# Reading a Nanobody Interface on an Archaeal CRM Domain, One Mutation at a Time

The target is a CRM domain-containing protein from Thermofilaceae, an archaeal family; CRM domains are best known as RNA-binding modules. The binder is a nanobody. Nothing here was tested at the bench: the structures and the effects of every mutation are computed.

Target sequence: MRGGSRLRKLLRLPQGFITARTTSQTMSSSVFQRKDVPVVNVGKKGLDEGVIEEINNILESRGIVKVKLLKNFRETYGLSPEEVAVIISQRLGAEILGVRGFVIAFRKRRAA

Starting nanobody sequence: QVQLVESGGGLVQAGASLRLSCAASGSISSGIYKRMGWYRQAPGKQRELVAAINLGSGYTNYADSVKGRFTISRDRAKNMVYLQMNSLKPEDTAVYYCNFLEYVNYRLVHSWGQGTQVTVSS

Predicted complex (target, then binder):
């Protein structure tokens, strides 16, 4: 409930994002329980080129990734996980599956 | 660099209203993600987000303690952001800081104003 409702507010973008929010809500809880989904930790360096490339490489090879916002990231930048999800989605074209605590799940966007 | 100028703080009685203004200037046309907002810091407490607005989408975010009482808005043409603060309470007493956040060249960059004091007496 918490992540889904906030994600809809953060994704108040042109009409195409309404569909993405619906998909994200239905898949979000099961992905967070899976231990086979790779995790990229984000620290005080933020969303630098290395971190973005690591996330993208995992999305391209595995189709799915979790991004964990470490305490020093949260203290340095003051961004909510939902805001970070939007930045990464916009940068990489990835679909947001959801947010649990300070972990964001993404799926590789399917070609149209 | 983004430069931020706040105005509108002051001393008011509980229940009153204030409007804070923030003008952003400088190199603000670059970057993929841009957000303006307000943080506040009361004596002995950590700085906390009060309200923010995404300059692309218009999405707004509020601290739970101010929802329904505070409204953030923007003038896109002037790169101005306003915080309308209604039904002020003594616990809203703090220094209020305008903040600009952008994501550019793989970096999250904060810019801060110098702050404006808001004091709410009972």
């Amino acid at each position: 409930m918490r992540g889904g409702s906030r994600l809809r507010k953060l994704l108040r973008l042109p009409q195409g994002f309404i569909t993405a929010r619906t998909t994200s809500q239905t898949m979000s809880s099961s992905v967070f329980q899976r231990k086979d989904v790779p995790v990229v930790n984000v620290g005080k360096k933020g969303l630098d080129e290395g971190v973005i490339e690591e996330i993208n490489n995992i999305l391209e090879s595995r189709g799915i990734v979790k991004v964990k916002l470490l305490k020093n990231f949260r203290e340095t930048y003051g961004l909510s996980p939902e805001e970070v999800a939007v930045i990464i989605s916009q940068r990489l074209g990835a679909e947001i599956l959801g947010v649990r605590g300070f972990v964001i799940a993404f799926r590789k966007r399917r070609a149209a | 660099q983004v430069q931020l100028v706040e105005s509108g703080g002051g001393l008011v009685q509980a229940g009153a209203s204030l409007r804070l203004s923030c003008a952003a200037s400088g190199s603000i046309s670059s970057g993929i993600y841009k957000r303006m907002g307000w943080y506040r810091q009361a004596p002995g407490k950590q700085r906390e987000l009060v309200a923010a607005i995404n300059l692309g989408s218009g999405y707004t975010n509020y601290a739970d303690s101010v929802k329904g009482r505070f409204t953030i808005s923007r003038d896109r043409a002037k790169n101005m952001v306003y915080l309308q603060m209604n039904s002020l309470k003594p616990e809203d007493t703090a220094v209020y800081y305008c903040n600009f956040l952008e994501y550019v060249n793989y970096r999250l960059v904060h810019s801060w104003g110098q702050g404006t004091q808001v004091t709410v007496s009972s």

Residues are numbered sequentially along each chain as shown, not by an antibody scheme.

The nanobody sits on a surface built from target helices and the loops between them. Part of it is greasy: L47, F73, Y77, L79 and I87. Around that lie charged residues, including E49, E83 and R91. In the starting model, the binder's CDR3 covers much of the greasy part through L101, Y103 and L108, with Y106 reaching D48, E49, I52 and R91, and H110 near Y77. From CDR1, Y33 and R35 both engage E83. CDR2 adds S57 and Y59, which lie against L13, K9 and L10.

Each mutant below is compared with the reference, meaning the best design up to that point. The starting nanobody is the first reference.

## Y106D

Position 106 is in CDR3. The reference tyrosine lay against the target's D48, E49, I52 and R91, and hydrogen-bonded to R91. It was through Y106D that the binder was modified, and its predicted affinity held about steady, so the reference stayed as it was. In the model, D106 still touched D48 and E49 and formed a salt bridge with R91, while the binder's Y103 also came up against R91. The new charge pairing probably made up for the lost aromatic surface.

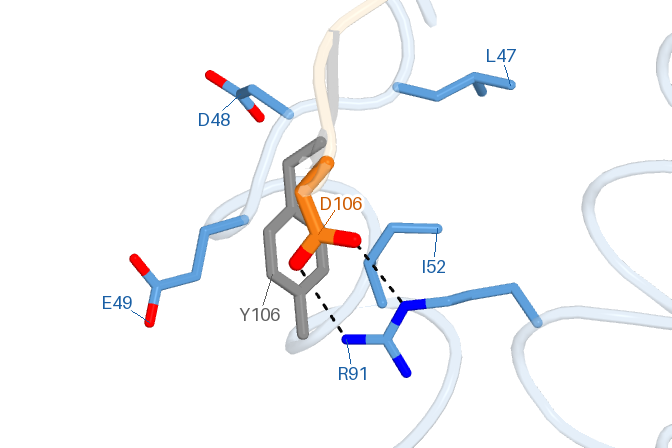
Close-up of Y106D, with the old side chain in gray, the new one in orange and target residues L47, D48, E49, I52 and R91 in blue. These views use one predicted model apiece and draw its polar contacts as dashes; a bond that most other predictions lack is treated as absent in the text.

## L108G

L108, also in CDR3, was buried against the target's L47, F73, Y77 and L79. The complex formed by the target and the binder bearing L108G was likely far looser than with the reference, which was kept. The model offered no reliable placement for the mutant. Glycine has no side chain to fill a greasy pocket, which probably accounts for much of the loss.

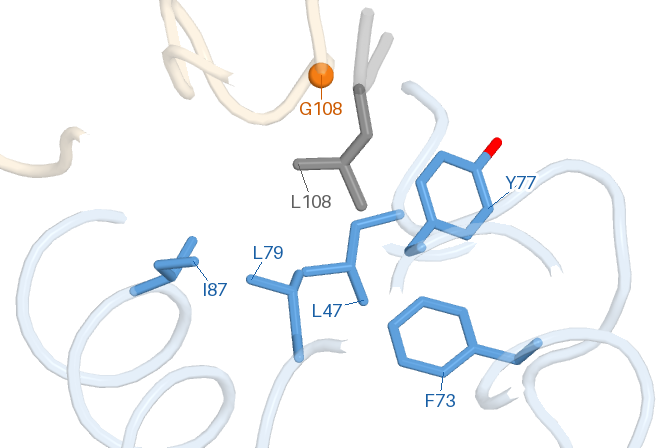
Close-up of L108G, with target residues L47, F73, Y77, L79 and I87.

## L108Y

The same leucine, with the same four target neighbors, was next exchanged for a large aromatic residue. Owing to L108Y, the complex was predicted to weaken greatly, and the reference did not change. Again, no trustworthy pose emerged. Tyrosine is greasy enough in part, but it is bulkier than leucine and carries a polar hydroxyl, so it may simply not suit the space.

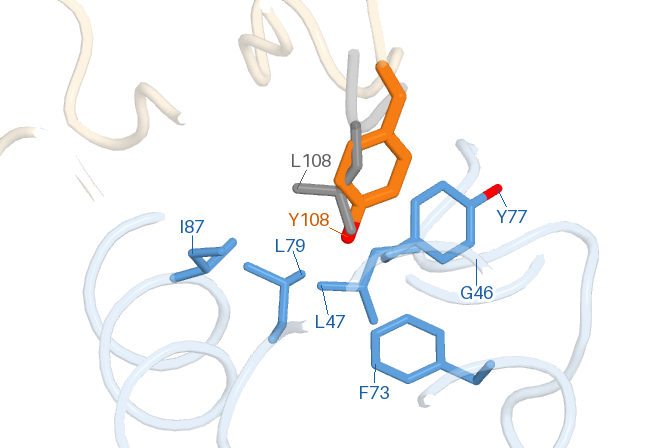
Close-up of L108Y, with target residues G46, L47, F73, Y77, L79 and I87.

## Y103F

Y103 in CDR3 did two jobs: it lay against the target's L47 and I87, and its side chain hydrogen-bonded to the backbone of L47. Y103F removes only the hydroxyl. With this mutation the binder's predicted affinity fell sharply, and the mutant was set aside. The model could not place it with confidence. Since phenylalanine keeps the ring, the lost hydrogen bond is the likeliest cause.

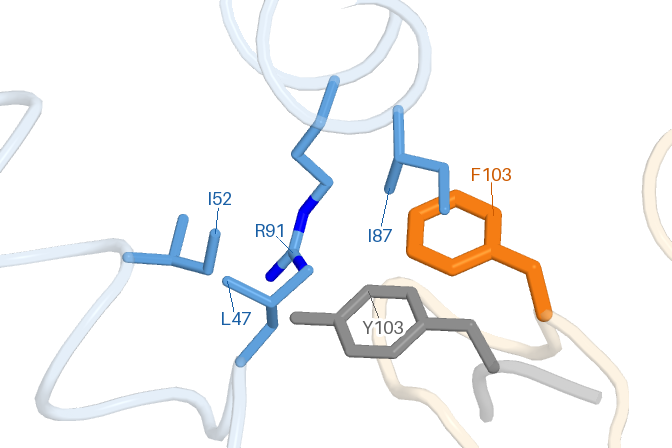
Close-up of Y103F, with target residues L47, I52, I87 and R91.

## R35Y

In CDR1, R35 formed a salt bridge with the target's E83. The complex formed by the target and the binder bearing R35Y was likely much looser than with the reference, which stayed in place. No dependable pose came out of the modelling. Tyrosine is neutral and cannot replace the arginine's positive charge opposite E83, a plausible reason for the drop.

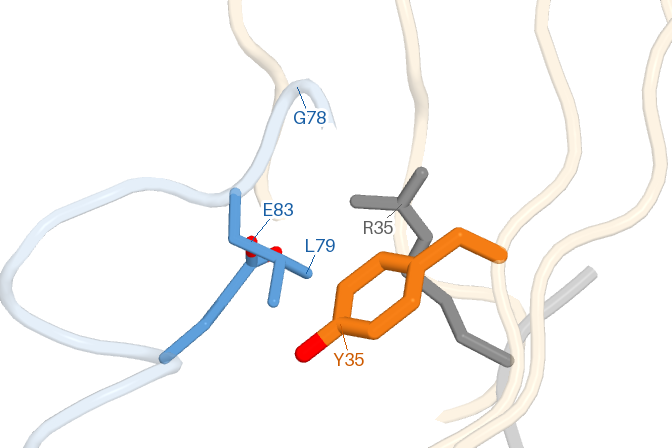
Close-up of R35Y, with target residues G78, L79 and E83.

## I32T

I32, in CDR1, sat at the margin of the interface, making only slight contact with the target's Q90 and R91. Owing to I32T, the complex was predicted to stay about as strong as before, and the reference was retained. T32 made the same slight contact with the same two residues. With so little buried here, exchanging a greasy side chain for a smaller polar one probably had little to disturb.

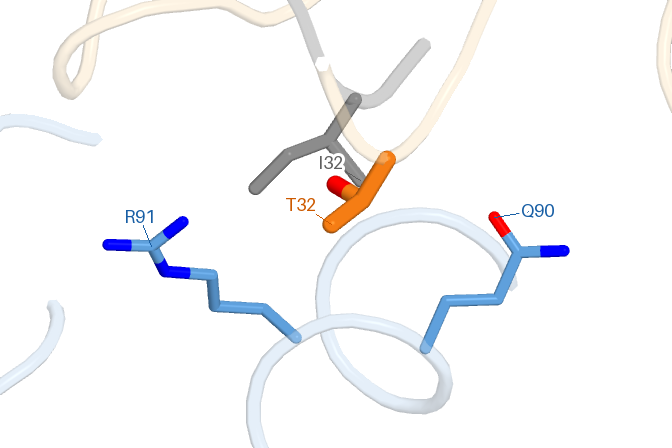
Close-up of I32T, with target residues Q90 and R91.

## Y106V

Back at position 106, the reference tyrosine still lay against the target's D48, E49, I52 and R91 and hydrogen-bonded to R91. Y106V modified the binder there, and its predicted affinity fell, a plain loss that left the reference unchanged. The mutant had no confidently modelled position. Valine is small and has neither an aromatic ring nor a polar group, so it probably cannot replace either kind of contact with this mixed surface.

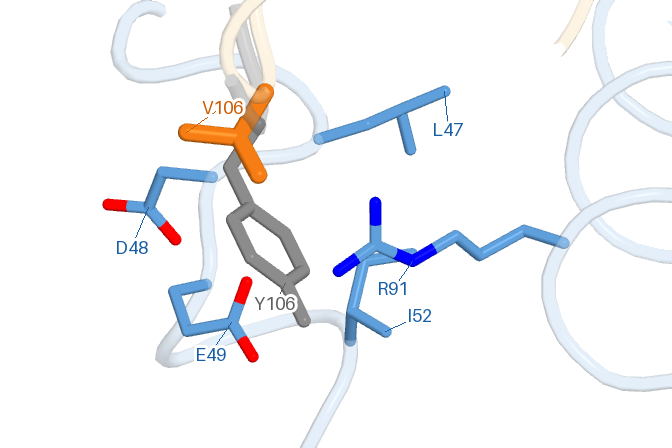
Close-up of Y106V, with target residues L47, D48, E49, I52 and R91.

## H110Q

H110, near the end of CDR3, lay against the target's Y77 and hydrogen-bonded through its side chain to the Y77 backbone. The complex formed by the target and the binder bearing H110Q was likely far tighter than with the reference, so this mutant became the new reference, and Q110 was carried forward. In the model, Q110 hydrogen-bonded to the backbone of T76 instead, and the binder's L101 came to rest on Y77. Glutamine is polar and flexible, which may help it find a backbone partner here.

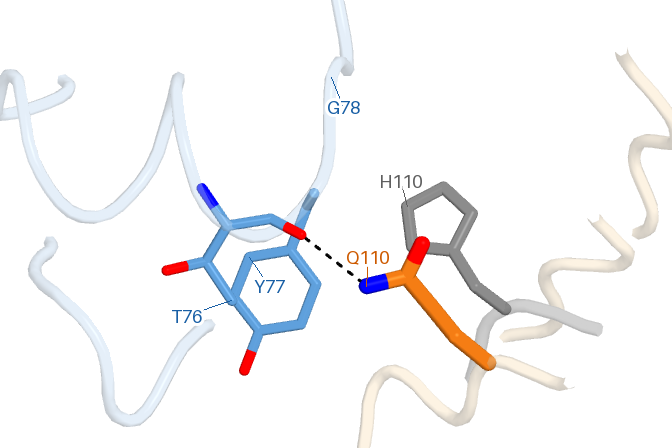
Close-up of H110Q, with target residues T76, Y77 and G78.

## Q110A

The new glutamine, with its hydrogen bond to the T76 backbone, was then cut back to alanine. Owing to Q110A, the complex was predicted to weaken greatly, and Q110 stayed. A110 held no steady contact with the target. Around it, R35 and Y39 of the binder lost their hydrogen bonds to the Y77 backbone and L101 left Y77, while R35 gained packing on E83 and Y39 a hydrogen bond to the G78 backbone. Alanine's side chain cannot hydrogen-bond, which fits the loss.

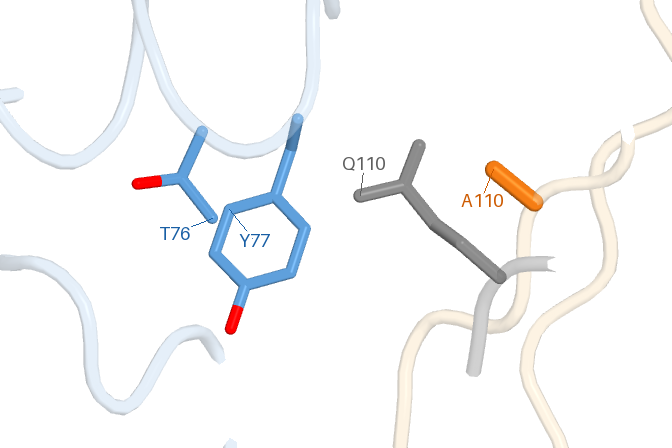
Close-up of Q110A, with target residues T76 and Y77.

## G31S

G31 in CDR1 had no steady contact with the target. Through G31S the binder was modified, and its predicted affinity held about level; the mutation was not kept. S31 did not touch the target either. Elsewhere, the binder's Y33 gained contact with L79, while R35 lost its hydrogen bond to the Y77 backbone and L101 its contact with Y77. A small polar side chain facing away from the target would be expected to matter little.

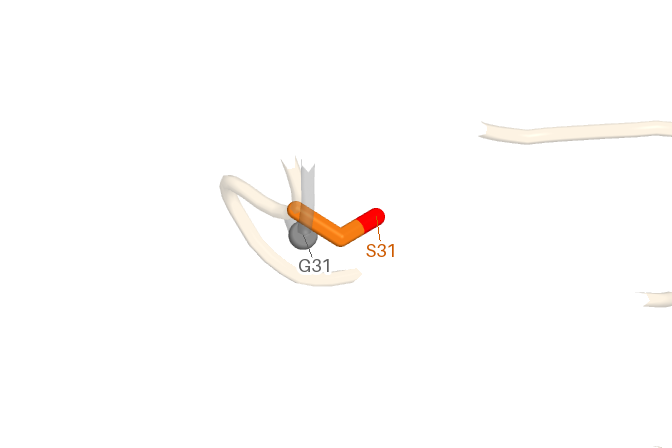
Close-up of G31S, where no target residue is close enough to be drawn.

## L108R

L108 still filled its place among the target's L47, F73, Y77 and L79. The complex formed by the target and the binder bearing L108R was likely far looser than with the reference, which was left alone. The modelling gave no pose worth trusting. Burying a positive charge among greasy side chains is costly, and that is the likely problem.

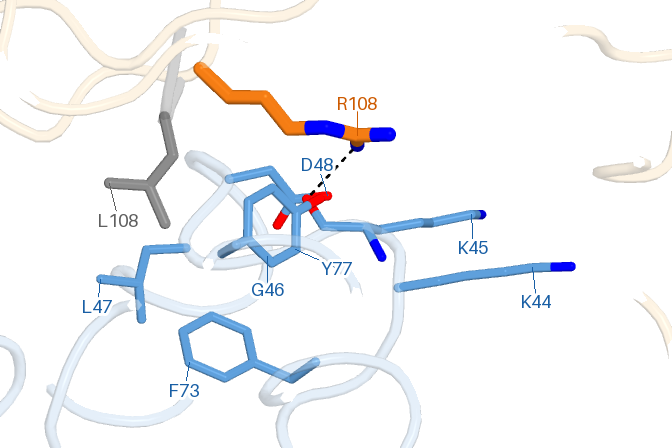
Close-up of L108R, with target residues K44, K45, G46, L47, D48, F73 and Y77.

## Y103V

Y103 kept its contacts with the target's L47 and I87 and its hydrogen bond to the L47 backbone. Owing to Y103V, the complex was predicted to weaken severely, and the tyrosine remained in the reference. The mutant could not be placed reliably. Valine lacks both the hydroxyl and the ring, so it probably gives up the hydrogen bond along with much of the greasy contact.

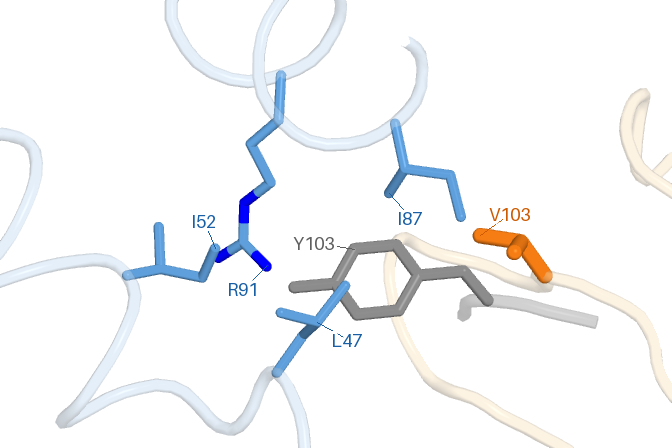
Close-up of Y103V, with target residues L47, I52, I87 and R91.

## L108Y, with Q110 in place

This mutation had been modelled before, but now the binder carried Q110. L108 itself still touched the target's L47, F73, Y77 and L79. Once more L108Y modified the binder, and its predicted affinity fell by a wide margin, so leucine stayed. As before, there was no convincing pose. The change at 110 did not make room for tyrosine, which fits the idea that its size or polarity is unwelcome here.

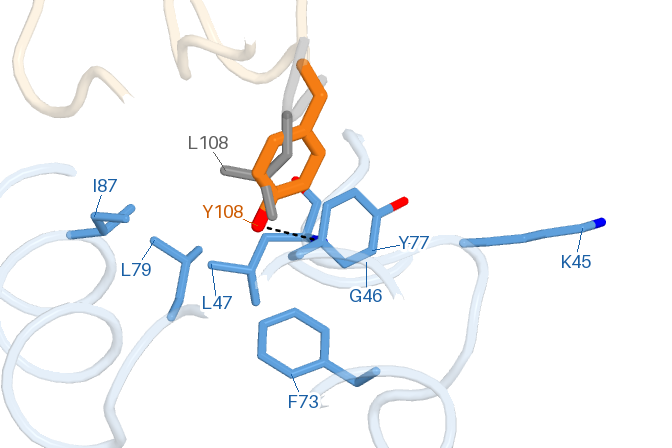
Close-up of L108Y in the Q110 background, with target residues K45, G46, L47, F73, Y77, L79 and I87.

## Q110L

Q110's one listed contact was its hydrogen bond to the T76 backbone. Leucine is close to glutamine in size but has no polar group. The complex formed by the target and the binder bearing Q110L was likely looser than with the reference, a clear loss though not among the largest, and Q110 was kept. L110 lay against the target's Y77 instead. That greasy contact probably did not fully repay the lost hydrogen bond.

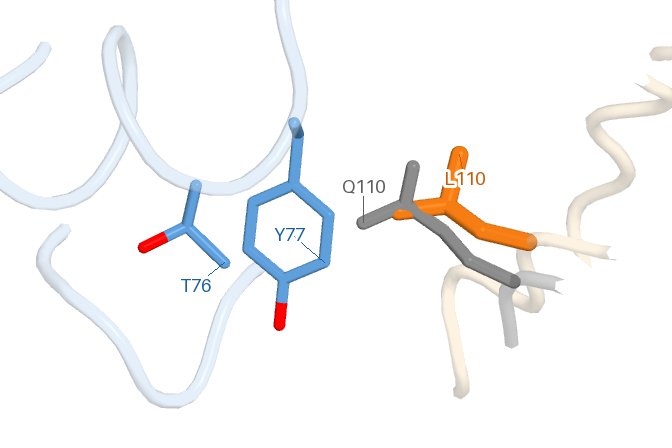
Close-up of Q110L, with target residues T76 and Y77.

## Y33H

In the reference, Y33 of CDR1 hydrogen-bonded to the target's E83 and lay against E83, V86 and I87. Owing to Y33H, the complex was predicted to weaken greatly, and the reference kept its tyrosine. The mutant had no confident placement. Histidine's ring is smaller and more polar, so it probably covers the greasy V86 and I87 less well.

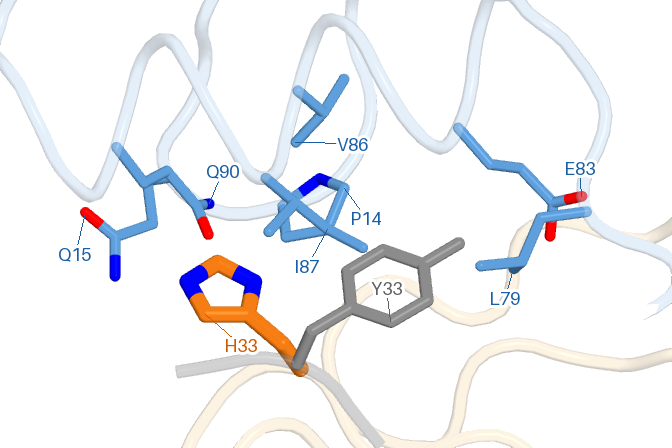
Close-up of Y33H laid onto the earlier design's pose, with target residues P14, Q15, L79, E83, V86, I87 and Q90.

## Q110T

Here Q110, again hydrogen-bonded to the T76 backbone, gave way to a shorter polar residue. Q110T modified the binder, and its predicted affinity dropped steeply; the reference was unchanged. T110 made no steady contact with the target. Threonine can hydrogen-bond, but its side chain is shorter and probably falls short of the partner that glutamine reached.

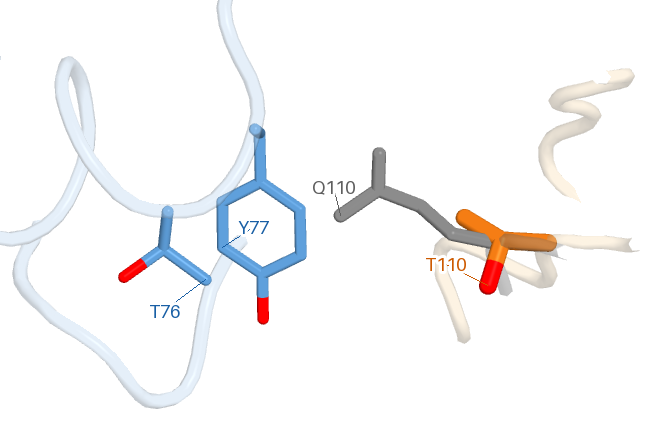
Close-up of Q110T, with target residues T76 and Y77.

## S30D

S30 in CDR1 had no steady contact with the target. The complex formed by the target and the binder bearing S30D was likely far tighter than with the reference, and D30 was carried forward alongside Q110. Yet D30 touched nothing on the target either. Its neighbors shifted: I32 moved from R91 to V86, while Y33 gained contact with Q90 but lost both its hydrogen bond to E83 and its packing there. These contacts do not clearly explain so large a gain. Longer-range attraction between the new negative charge and the target's basic residues is possible, but unproven.

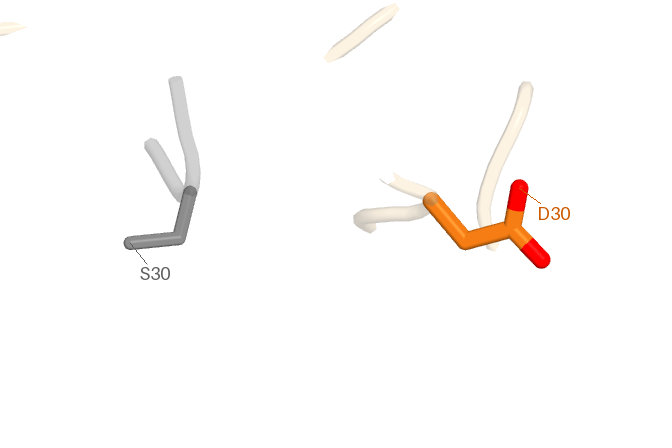
Close-up of S30D with the old binder laid onto the new pose, where no target residue is close enough to be drawn.

## Y33W

In the new reference, Y33 lay against the target's I87 and Q90. Owing to Y33W, the complex was predicted to weaken greatly, and tyrosine stayed. W33 nevertheless kept both contacts and added R91. The contacts therefore do not explain the result; tryptophan's greater bulk may carry a cost that they do not show.

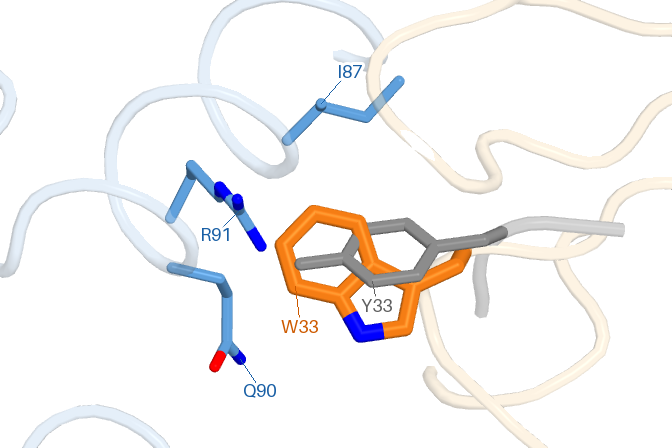
Close-up of Y33W, with target residues I87, Q90 and R91.

## Y106W

Y106 still touched the target's D48, E49, I52 and R91 and hydrogen-bonded to R91. Y106W modified the binder, and its predicted affinity stayed about the same, so the reference was not replaced. W106 touched all four residues but lost the hydrogen bond. Its broad aromatic surface probably compensated.

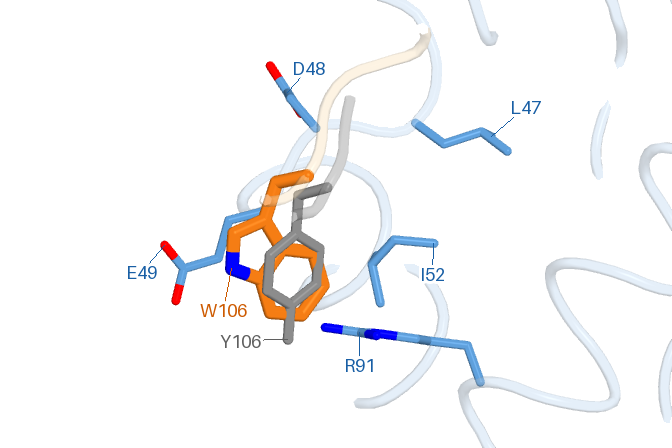
Close-up of Y106W, with target residues L47, D48, E49, I52 and R91.

## The final design

The best design overall is the starting nanobody with two mutations, H110Q and S30D. It is predicted to bind far more tightly than the start, and its modelled interface is confident.

Final nanobody sequence: QVQLVESGGGLVQAGASLRLSCAASGSISDGIYKRMGWYRQAPGKQRELVAAINLGSGYTNYADSVKGRFTISRDRAKNMVYLQMNSLKPEDTAVYYCNFLEYVNYRLVQSWGQGTQVTVSS

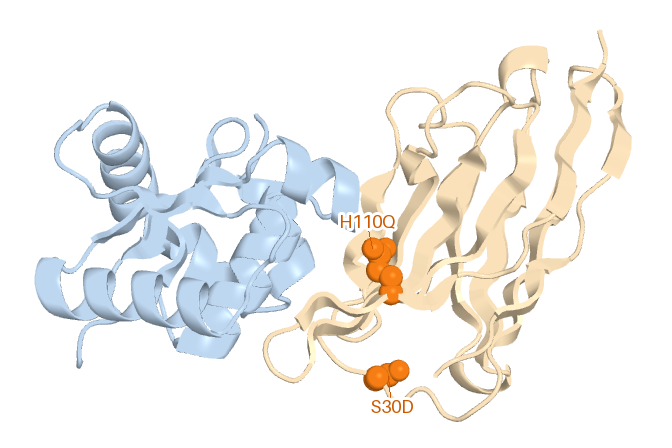
The whole final complex, with the target in pale blue, the binder in pale orange and the side chains that differ from the start as orange spheres.

## What this target wants from a binder

The predictions favor a greasy CDR3 core with precise polar contacts around it. Position 108 faces F73, Y77 and L79 and calls for leucine: glycine, tyrosine and arginine all cost a great deal, so avoid an empty space, extra polar bulk or a charge there. Position 103 favors tyrosine, whose ring meets L47 and I87 and whose side chain hydrogen-bonds to the L47 backbone. Losing the hydroxyl alone was predicted to be very costly.

Position 110 favors glutamine, long and polar enough to reach the T76 backbone. Histidine, alanine, threonine and leucine all fared worse. Position 106 is more forgiving: tyrosine, tryptophan and aspartate came out about equal beside D48, E49 and R91, but small, greasy valine did not.

In CDR1, position 35 favors arginine opposite E83, though only tyrosine was tried in its place. Position 33 favors tyrosine over histidine and tryptophan, for reasons the contacts only partly show. Positions 31 and 32 tolerated the single change tried at each. Aspartate at position 30 was predicted to help greatly without touching the target, a reminder that useful mutations can lie outside the direct contacts, and that their causes may stay uncertain.